Side-chain swaps in a minibinder against uroporphyrinogen decarboxylase

The target is a uroporphyrinogen decarboxylase (URO-D) domain-containing protein from Planctomycetota.

Target sequence: MRSYDIPAGDIVKLYTVLGCDMVYLANLWELGRKNLMNAHGRRCYVDGEIKTRAALEQVILPDISQVKERIKSVYEHCYEACLGLIYAVNFVPKTVSMAIGPLDYSMSLMDSPDFIKDFQKIASEYCVAELQTALEIGG

Starting binder sequence: VNLFLHGGNIHVVFPPDDEDNSEFARAVLDVVVAFLPVLPNLSSDDEEEKERLKEELRQALRNLARVADDHGIPPEIVDAMAAYIYYWLYFQ

Predicted complex (target, then binder):
Amino acid sequence: MRSYDIPAGDIVKLYTVLGCDMVYLANLWELGRKNLMNAHGRRCYVDGEIKTRAALEQVILPDISQVKERIKSVYEHCYEACLGLIYAVNFVPKTVSMAIGPLDYSMSLMDSPDFIKDFQKIASEYCVAELQTALEIGG
Amino acid sequence: VNLFLHGGNIHVVFPPDDEDNSEFARAVLDVVVAFLPVLPNLSSDDEEEKERLKEELRQALRNLARVADDHGIPPEIVDAMAAYIYYWLYFQ
Repeated sequence: MRSYDIPAGDIVKLYTVLGCDMVYLANLWELGRKNLMNAHGRRCYVDGEIKTRAALEQVILPDISQVKERIKSVYEHCYEACLGLIYAVNFVPKTVSMAIGPLDYSMSLMDSPDFIKDFQKIASEYCVAELQTALEIGG
Repeated sequence: VNLFLHGGNIHVVFPPDDEDNSEFARAVLDVVVAFLPVLPNLSSDDEEEKERLKEELRQALRNLARVADDHGIPPEIVDAMAAYIYYWLYFQ
């Protein structure tokens, strides 16, 4: 079950019922990941879709303000419930390798290093912005 | 608020109390900022730029170790984060 699809208050109530001290929030956005649904309704990563420079040029990353609003909403509910919050930001090598697909990523490191460099630059800039935004919420 | 590198993620930690971890979190962020340009430049022909980027990363890691020591953070935590950084540099 993805945390993005659940109201913040319901997430916090679930963790409270389970007796947890911390809420774990991840996967607010994904880039280029191809997922298939299994028989139990769970999403399973099978490959990346952003394999070329042309595909990279069409990428639109989520608005940072929407990400901030989601984290802030969950944080405020956690604060009221006296729970901590862990927010997970994908590290850039994971972001890029999952967006391309592990096999194609490995081949592109050798065959198309400028493509990898440009992709990592874009992902890095967003990663830093996402981290800075999350830190601002905590004060 | 604190930061840790673990499991392919950067974890932003909002503790349930009002602990002040800002100096350590800033040191971790500085390591992330210093690391991110190193990886895509490993294959570059500009040896001066590569060495400059690596030296900035080394300085950020030394500062992280210093800040961790100042705050009584076990050196094993810093060592694990440094090992994670070097894993990505070697196993691309």

All structures and outcomes here are predictions from a model, and none has been checked by experiment.

The first round makes L29I+P40F in the binder's first helix, where L29 rests on the target's L131 and P40 on its K117 and Q120. As a result of these swaps, predicted affinity decreases, and the starting design remains the baseline. I29 still meets L131, while F40 trades K117 for the target's K121 and S124, and the binder's I85 loses target F91. The bulky ring may suit this polar stretch poorly, although neither swap is tested alone.

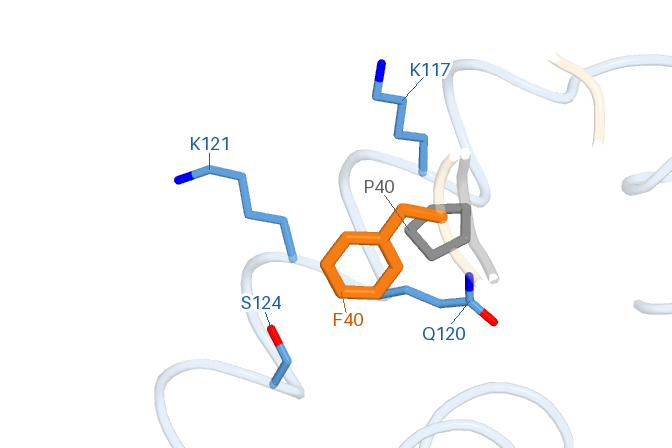
P40F with target K117, Q120, K121 and S124, showing the old side chain in gray, the new one in orange and the target's residues in blue. In every panel, a dashed line is a polar contact in that particular model; the text counts only contacts that most of the models share.

Round two, L3V+F35A, shortens a strand residue lying against target L135 and a helix residue lying against target F91. If the pair is introduced, the predicted verdict for binding is essentially no change, so the baseline stands. V3 only grazes L135 and A35 has no stable partner, but the binder's L36 now reaches F91, perhaps making up for the missing ring.

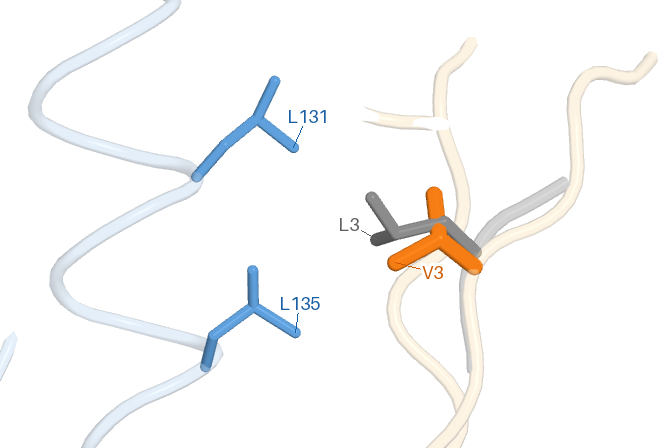
L3V beside target L131 and L135.

Round three tries L3F+G8M. The binder's L3 contacts target L135, and its loop residue G8 forms a backbone hydrogen bond with target F91. With both swaps present, the modelled hold on the target stays about the same, and neither is kept. F3 spreads over the target's L131, A134 and L135, while M8 preserves the backbone bond and adds target K94. More contact evidently need not mean a better design.

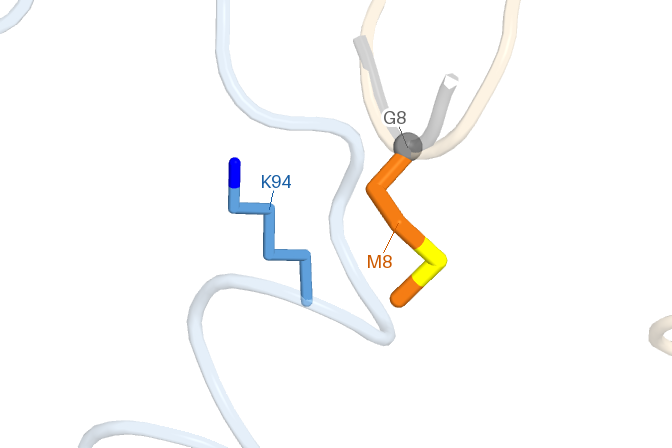
G8M beside target K94.

In round four, P15L+F35K replaces a loop proline that skims target G84 and the ring that meets target F91. Predicted affinity falls sharply as a result, and the pair is dropped. The model cannot place the binder with confidence, so no contacts explain the loss. Since alanine is tolerated at 35, a charge beside F91 or a loosened loop is a likelier cause than removal of the ring.

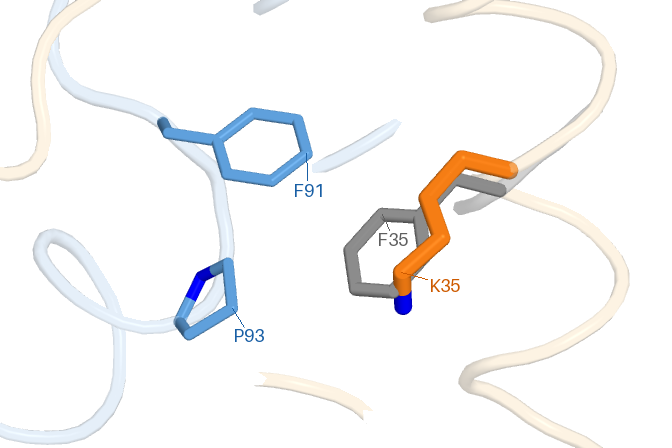
F35K with target F91 and P93.

Round five combines F14L+F35N. The binder's F14, on its second strand, sits among the target's I71, Y75, L85, I137 and G138, while F35 lies against target F91. If these swaps are introduced, the computed verdict is severe impairment, leaving the baseline unchanged. Again no reliable pose emerges. A polar group at 35 may be unwelcome beside an aromatic ring, but the smaller residue at 14 could contribute.

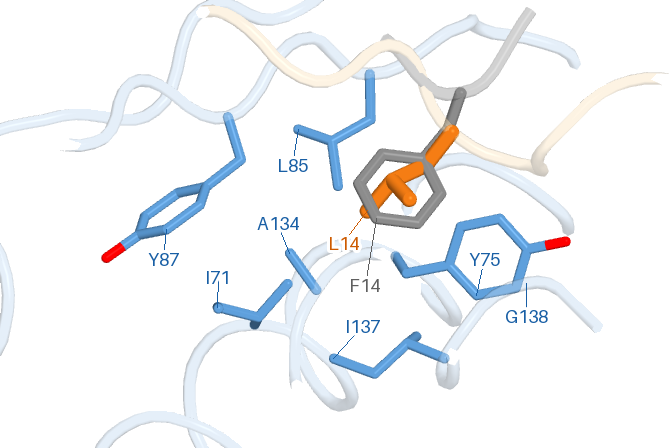
F14L among target I71, Y75, L85, Y87, A134, I137 and G138.

Round six introduces N9H+P40I. On the binder's second strand, N9 touches target A88, and in the helix P40 touches target K117 and Q120. Provided both swaps are present, the hold is predicted to tighten greatly, and this design becomes the baseline. H9 covers the target's A88, V89 and N90 and hydrogen-bonds to N90. I40 retains both of the proline's partners and adds target K121. Histidine offers a flat face and polar atoms together, while isoleucine can lie along the carbon stems of lysines; either may drive the gain.

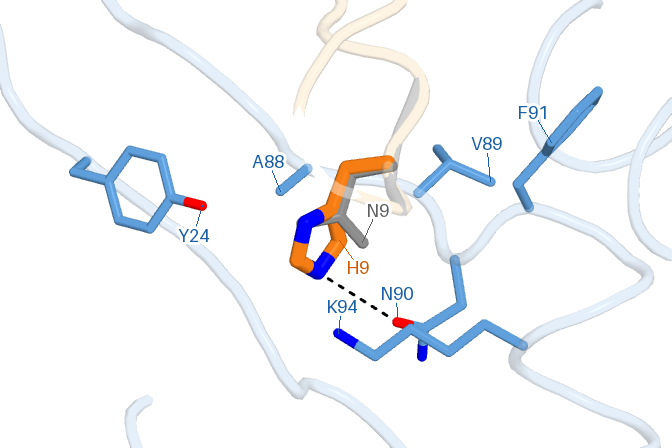
N9H with target Y24, A88, V89, N90, F91 and K94.

Round seven, L36K+L39E, puts charges into the first helix, where L36 meets target V92 and S124 and L39 meets target V92, P93 and Q120. As a result, predicted affinity drops steeply, and both swaps are discarded. Each new side chain loses V92 while keeping its other partners. The likely cost is placing charges against a nonpolar patch and leaving that valine uncovered.

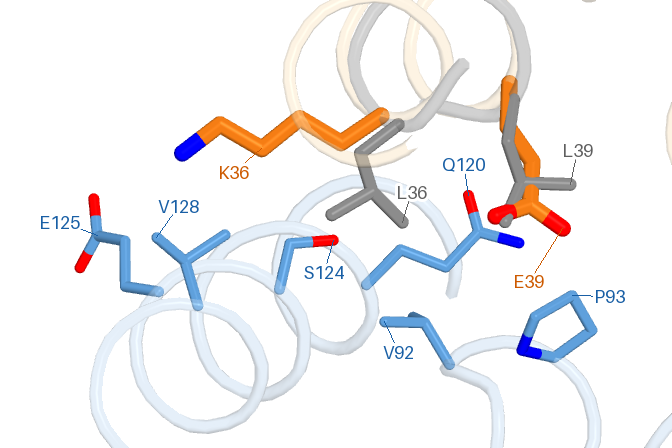
L39E+L36K with target V92, P93, Q120, S124, E125 and V128.

Round eight makes H9S+D18W, changing the histidine bonded to target N90 and a loop aspartate that scarcely reaches target Y79. The predicted verdict is a large impairment, so the baseline is retained. W18 settles against the target's Y75 and Y79, but S9 only brushes the target strand and loses the hydrogen bond. Serine is probably too short to replace histidine, and the new aromatic contacts do not rescue the design.

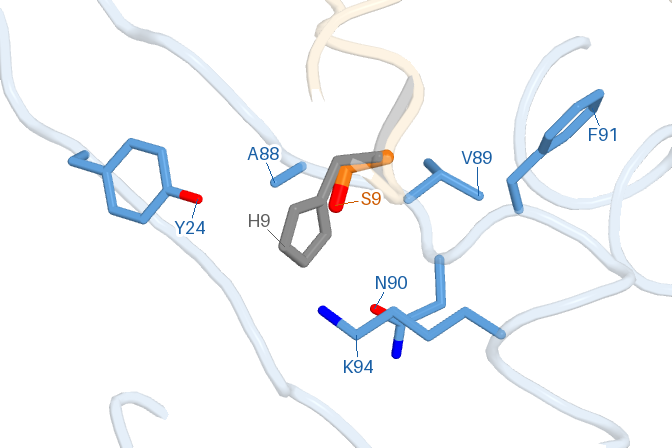
H9S with target Y24, A88, V89, N90, F91 and K94.

Round nine applies H9N+F14V to the second strand, where H9 spans target A88 to N90 and F14 lies in the hydrophobic pocket around target L85. With this pair present, the modelled hold loosens, and it is set aside. N9 is left with only A88. V14 keeps its backbone bond to L85 and touches target Y75 and G138, but its side chain no longer meets the target's I71, L85 or I137. Both reductions in contact plausibly matter.

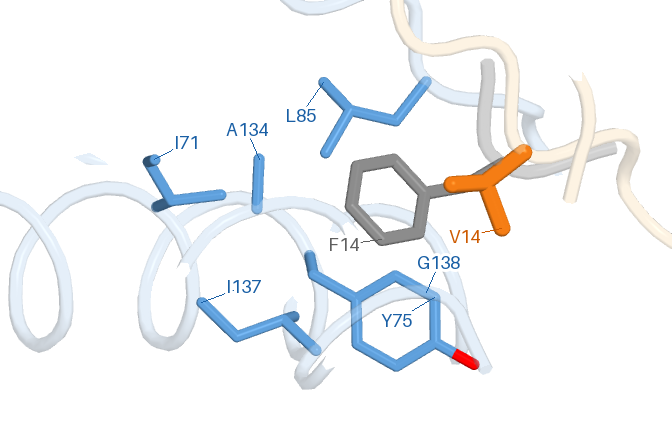
F14V among target I71, Y75, L85, A134, I137 and G138.

Round ten tests L36N+P37E in the first helix. L36 contacts target V92 and S124, whereas P37 has no steady partner. As a result of the pair, predicted affinity increases, and it is carried into the baseline. N36 gives up V92 but hydrogen-bonds to S124, and E37 remains free of the target. The binder's N41 loses its bond to target K117. A small neutral amide may suit the serine better than leucine or lysine does, and removing a proline may steady the helix.

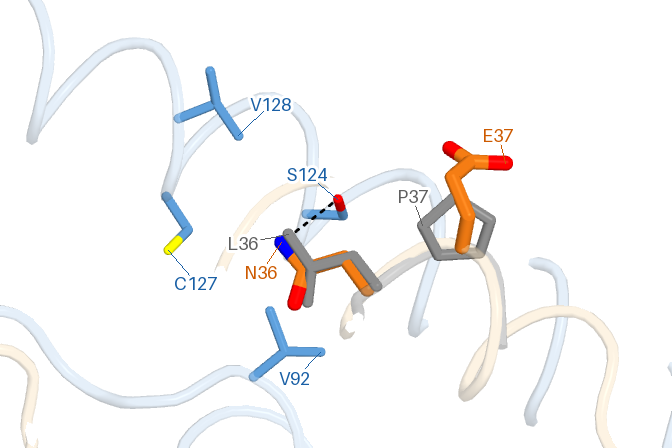
L36N+P37E with target V92, S124, C127 and V128.

Round eleven is V1Q+P16R, at the binder's N-terminal valine, which lies on target L135 and G138, and a loop proline next to target G84. If both are introduced, the predicted verdict is impairment, and neither is adopted. Q1 keeps its neighbours and bonds to the backbone of L135, while R16 moves to target C82 and L83 and bonds to the backbone of C82. These exposed hydrogen bonds may not repay the loss of compact nonpolar side chains.

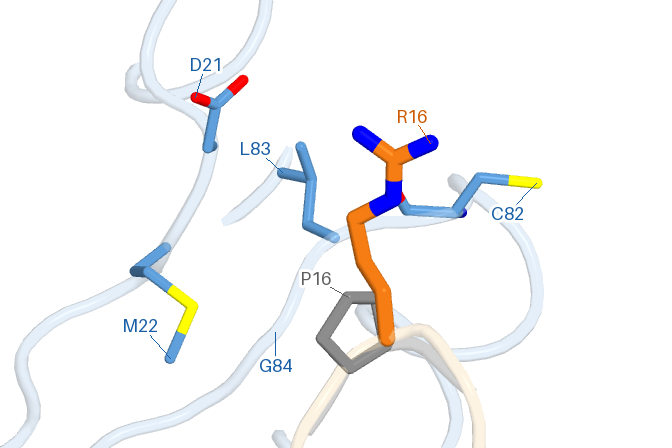
P16R with target D21, M22, C82, L83 and G84.

Round twelve, V1Q+S43H, changes the same valine on target L135 and G138, along with a loop serine that lightly touches target P113. With these swaps present, the hold is predicted to loosen greatly, and the baseline stays. Q1 now has no lasting contact, while H43 reaches target L109 and M110. The bond between binder N36 and target S124 disappears, suggesting that changes at the edges shift the binder's seating.

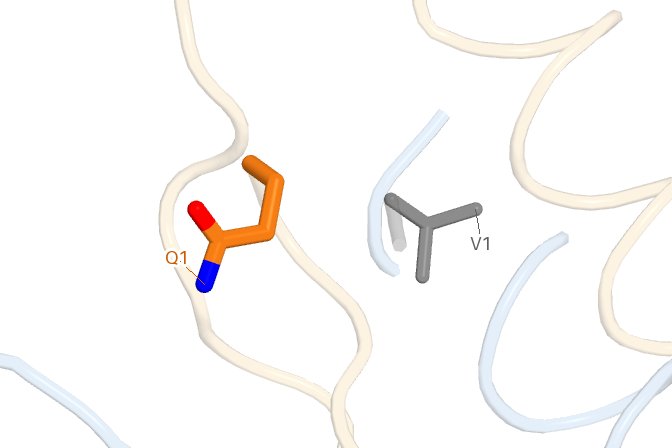
V1Q, with the old binder overlaid on the new pose and no target residue near enough to draw.

Round thirteen pairs V12T+I40F. The binder's V12 shares a backbone bond with target Y87 and leans on that residue and A134, while I40 contacts target K117, Q120 and K121. Computed affinity decreases markedly as a result, and the pair is rejected. T12 adds a bond to the Y87 backbone but no longer nestles against that residue. F40 again exchanges K117 for target S124. This repeat of the first round casts suspicion on the ring, though a hydroxyl in nonpolar surroundings may also be costly.

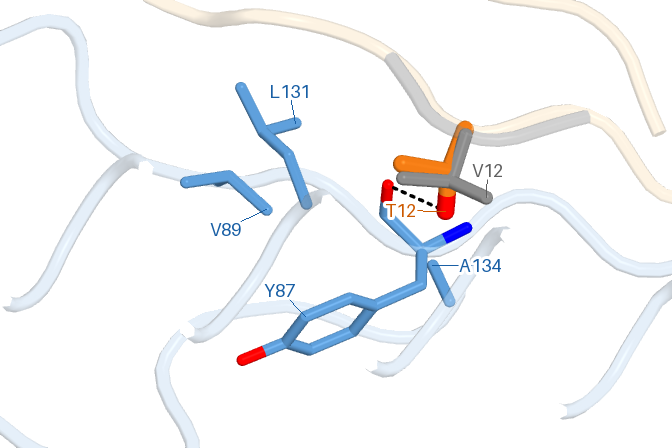
V12T with target Y87, V89, L131 and A134.

Round fourteen makes F14L+W88R, altering the ring in the pocket around target L85 and a tryptophan in the binder's third helix that covers target F91 and P93. If they are introduced, the predicted verdict is little change, and the baseline is kept. L14 holds the target's Y75, L85 and I137 but loses I71 and G138. R88 keeps both partners, probably through its long stem and flat charged head. Leucine can therefore serve at 14 in at least one setting.

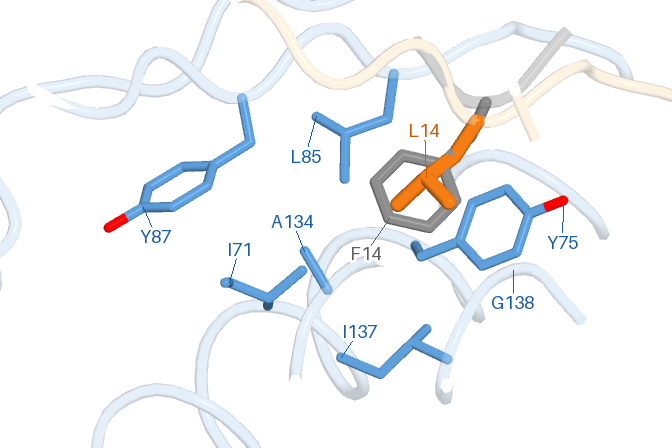
F14L with target I71, Y75, L85, Y87, A134, I137 and G138.

Round fifteen introduces V1N+S43F, where V1 rests on target L135 and G138 and S43 skims target P113. With both present, the modelled hold weakens greatly, and they are not retained. N1 loses steady contact, F43 lies on target L109 and P113, and the binder's P16 leaves target G84. As in round twelve, a polar terminus accompanies a ring at 43, so their effects cannot be separated.

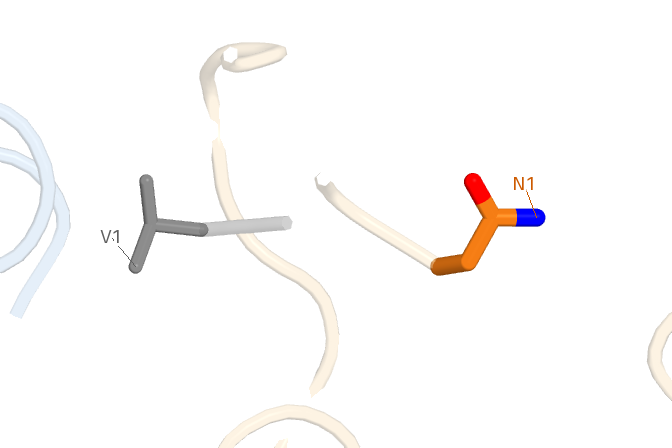
V1N, with the old binder superimposed on the new pose and no target residue within drawing range.

Round sixteen applies H11F+V12A to the second strand, where H11 contacts target I86 and A88 and V12 contacts target Y87 and A134. As a result, predicted affinity roughly holds, and the baseline is unchanged. F11 adds target Y24, while A12 keeps only its backbone bond to Y87. Gain and loss may cancel, or the backbone may matter more here than side-chain size.

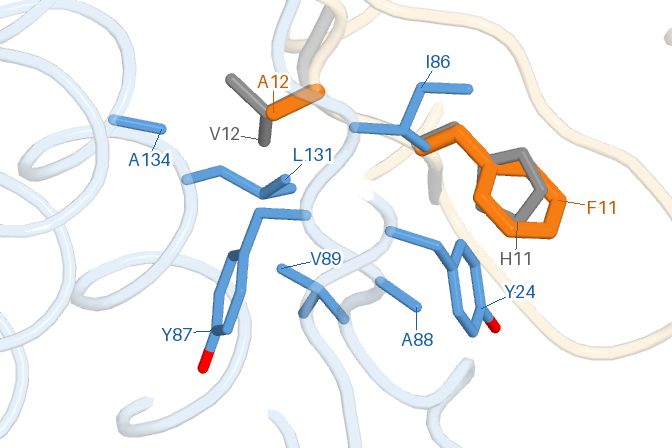
V12A+H11F with target Y24, I86, Y87, A88, V89, L131 and A134.

Round seventeen combines F14L+A25Q, changing the pocket ring beside target L85 and a first-helix alanine just within reach of target L135. If the pair is introduced, the predicted verdict is a large impairment, and it is dropped. L14 makes the same contacts as in round fourteen. Q25 now presses on L135, and the binder's V1 loses both that residue and target G138. Because F14L is tolerated with W88R, crowding by glutamine is a plausible cause.

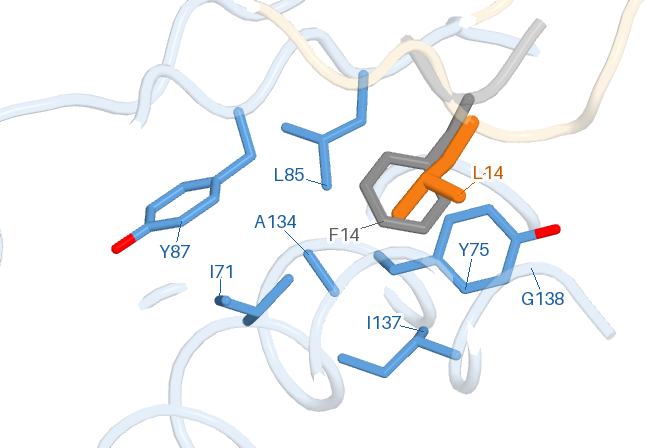
F14L surrounded by target I71, Y75, L85, Y87, A134, I137 and G138.

The best design overall comes from round ten and carries N9H+L36N+P37E+P40I. It is predicted to bind far better than the start, with a confidently modelled interface in which binder H9 hydrogen-bonds to both N90 and K94 of the target.

Final binder sequence: VNLFLHGGHIHVVFPPDDEDNSEFARAVLDVVVAFNEVLINLSSDDEEEKERLKEELRQALRNLARVADDHGIPPEIVDAMAAYIYYWLYFQ

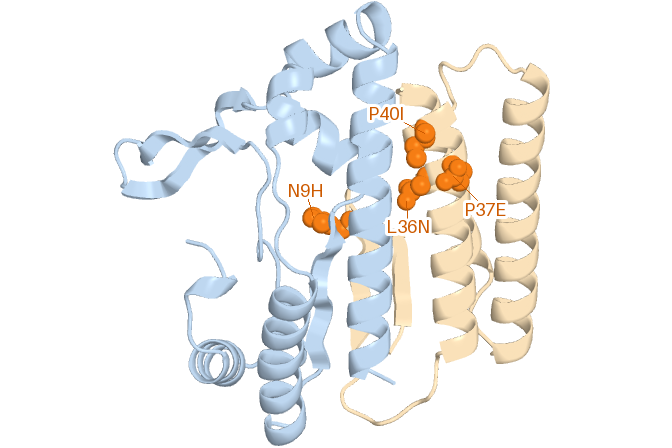
The whole final complex, with the target in pale blue, the binder in pale orange and side chains that differ from the start as orange spheres.

For this target, the predictions favor a binder that pairs its backbone with target L85, Y87, V89 and F91, through positions 14, 12, 10 and 8. Along that segment they favor histidine at 9 beside target N90, a nonpolar residue at 12, and a large hydrophobic residue at 14, with phenylalanine filling the pocket most fully. In the first helix they favor a nonpolar residue at 35 near target F91, asparagine at 36 facing target S124, together with glutamate at 37, leucine at 39 over target V92 and P93, and isoleucine at 40 along target K117 to K121. Binder positions 84, 85 and 88 also cover F91, and 88 appears to accept arginine as well as tryptophan.

The predictions weigh against polar residues at binder positions 1 and 35, charges at 36 and 39 together, glutamine at 25, and rings at 40 or 43. Because every swap is tested with a partner, these preferences remain inferences, but added contacts at the edges repeatedly fail to improve predicted binding when existing ones are given up.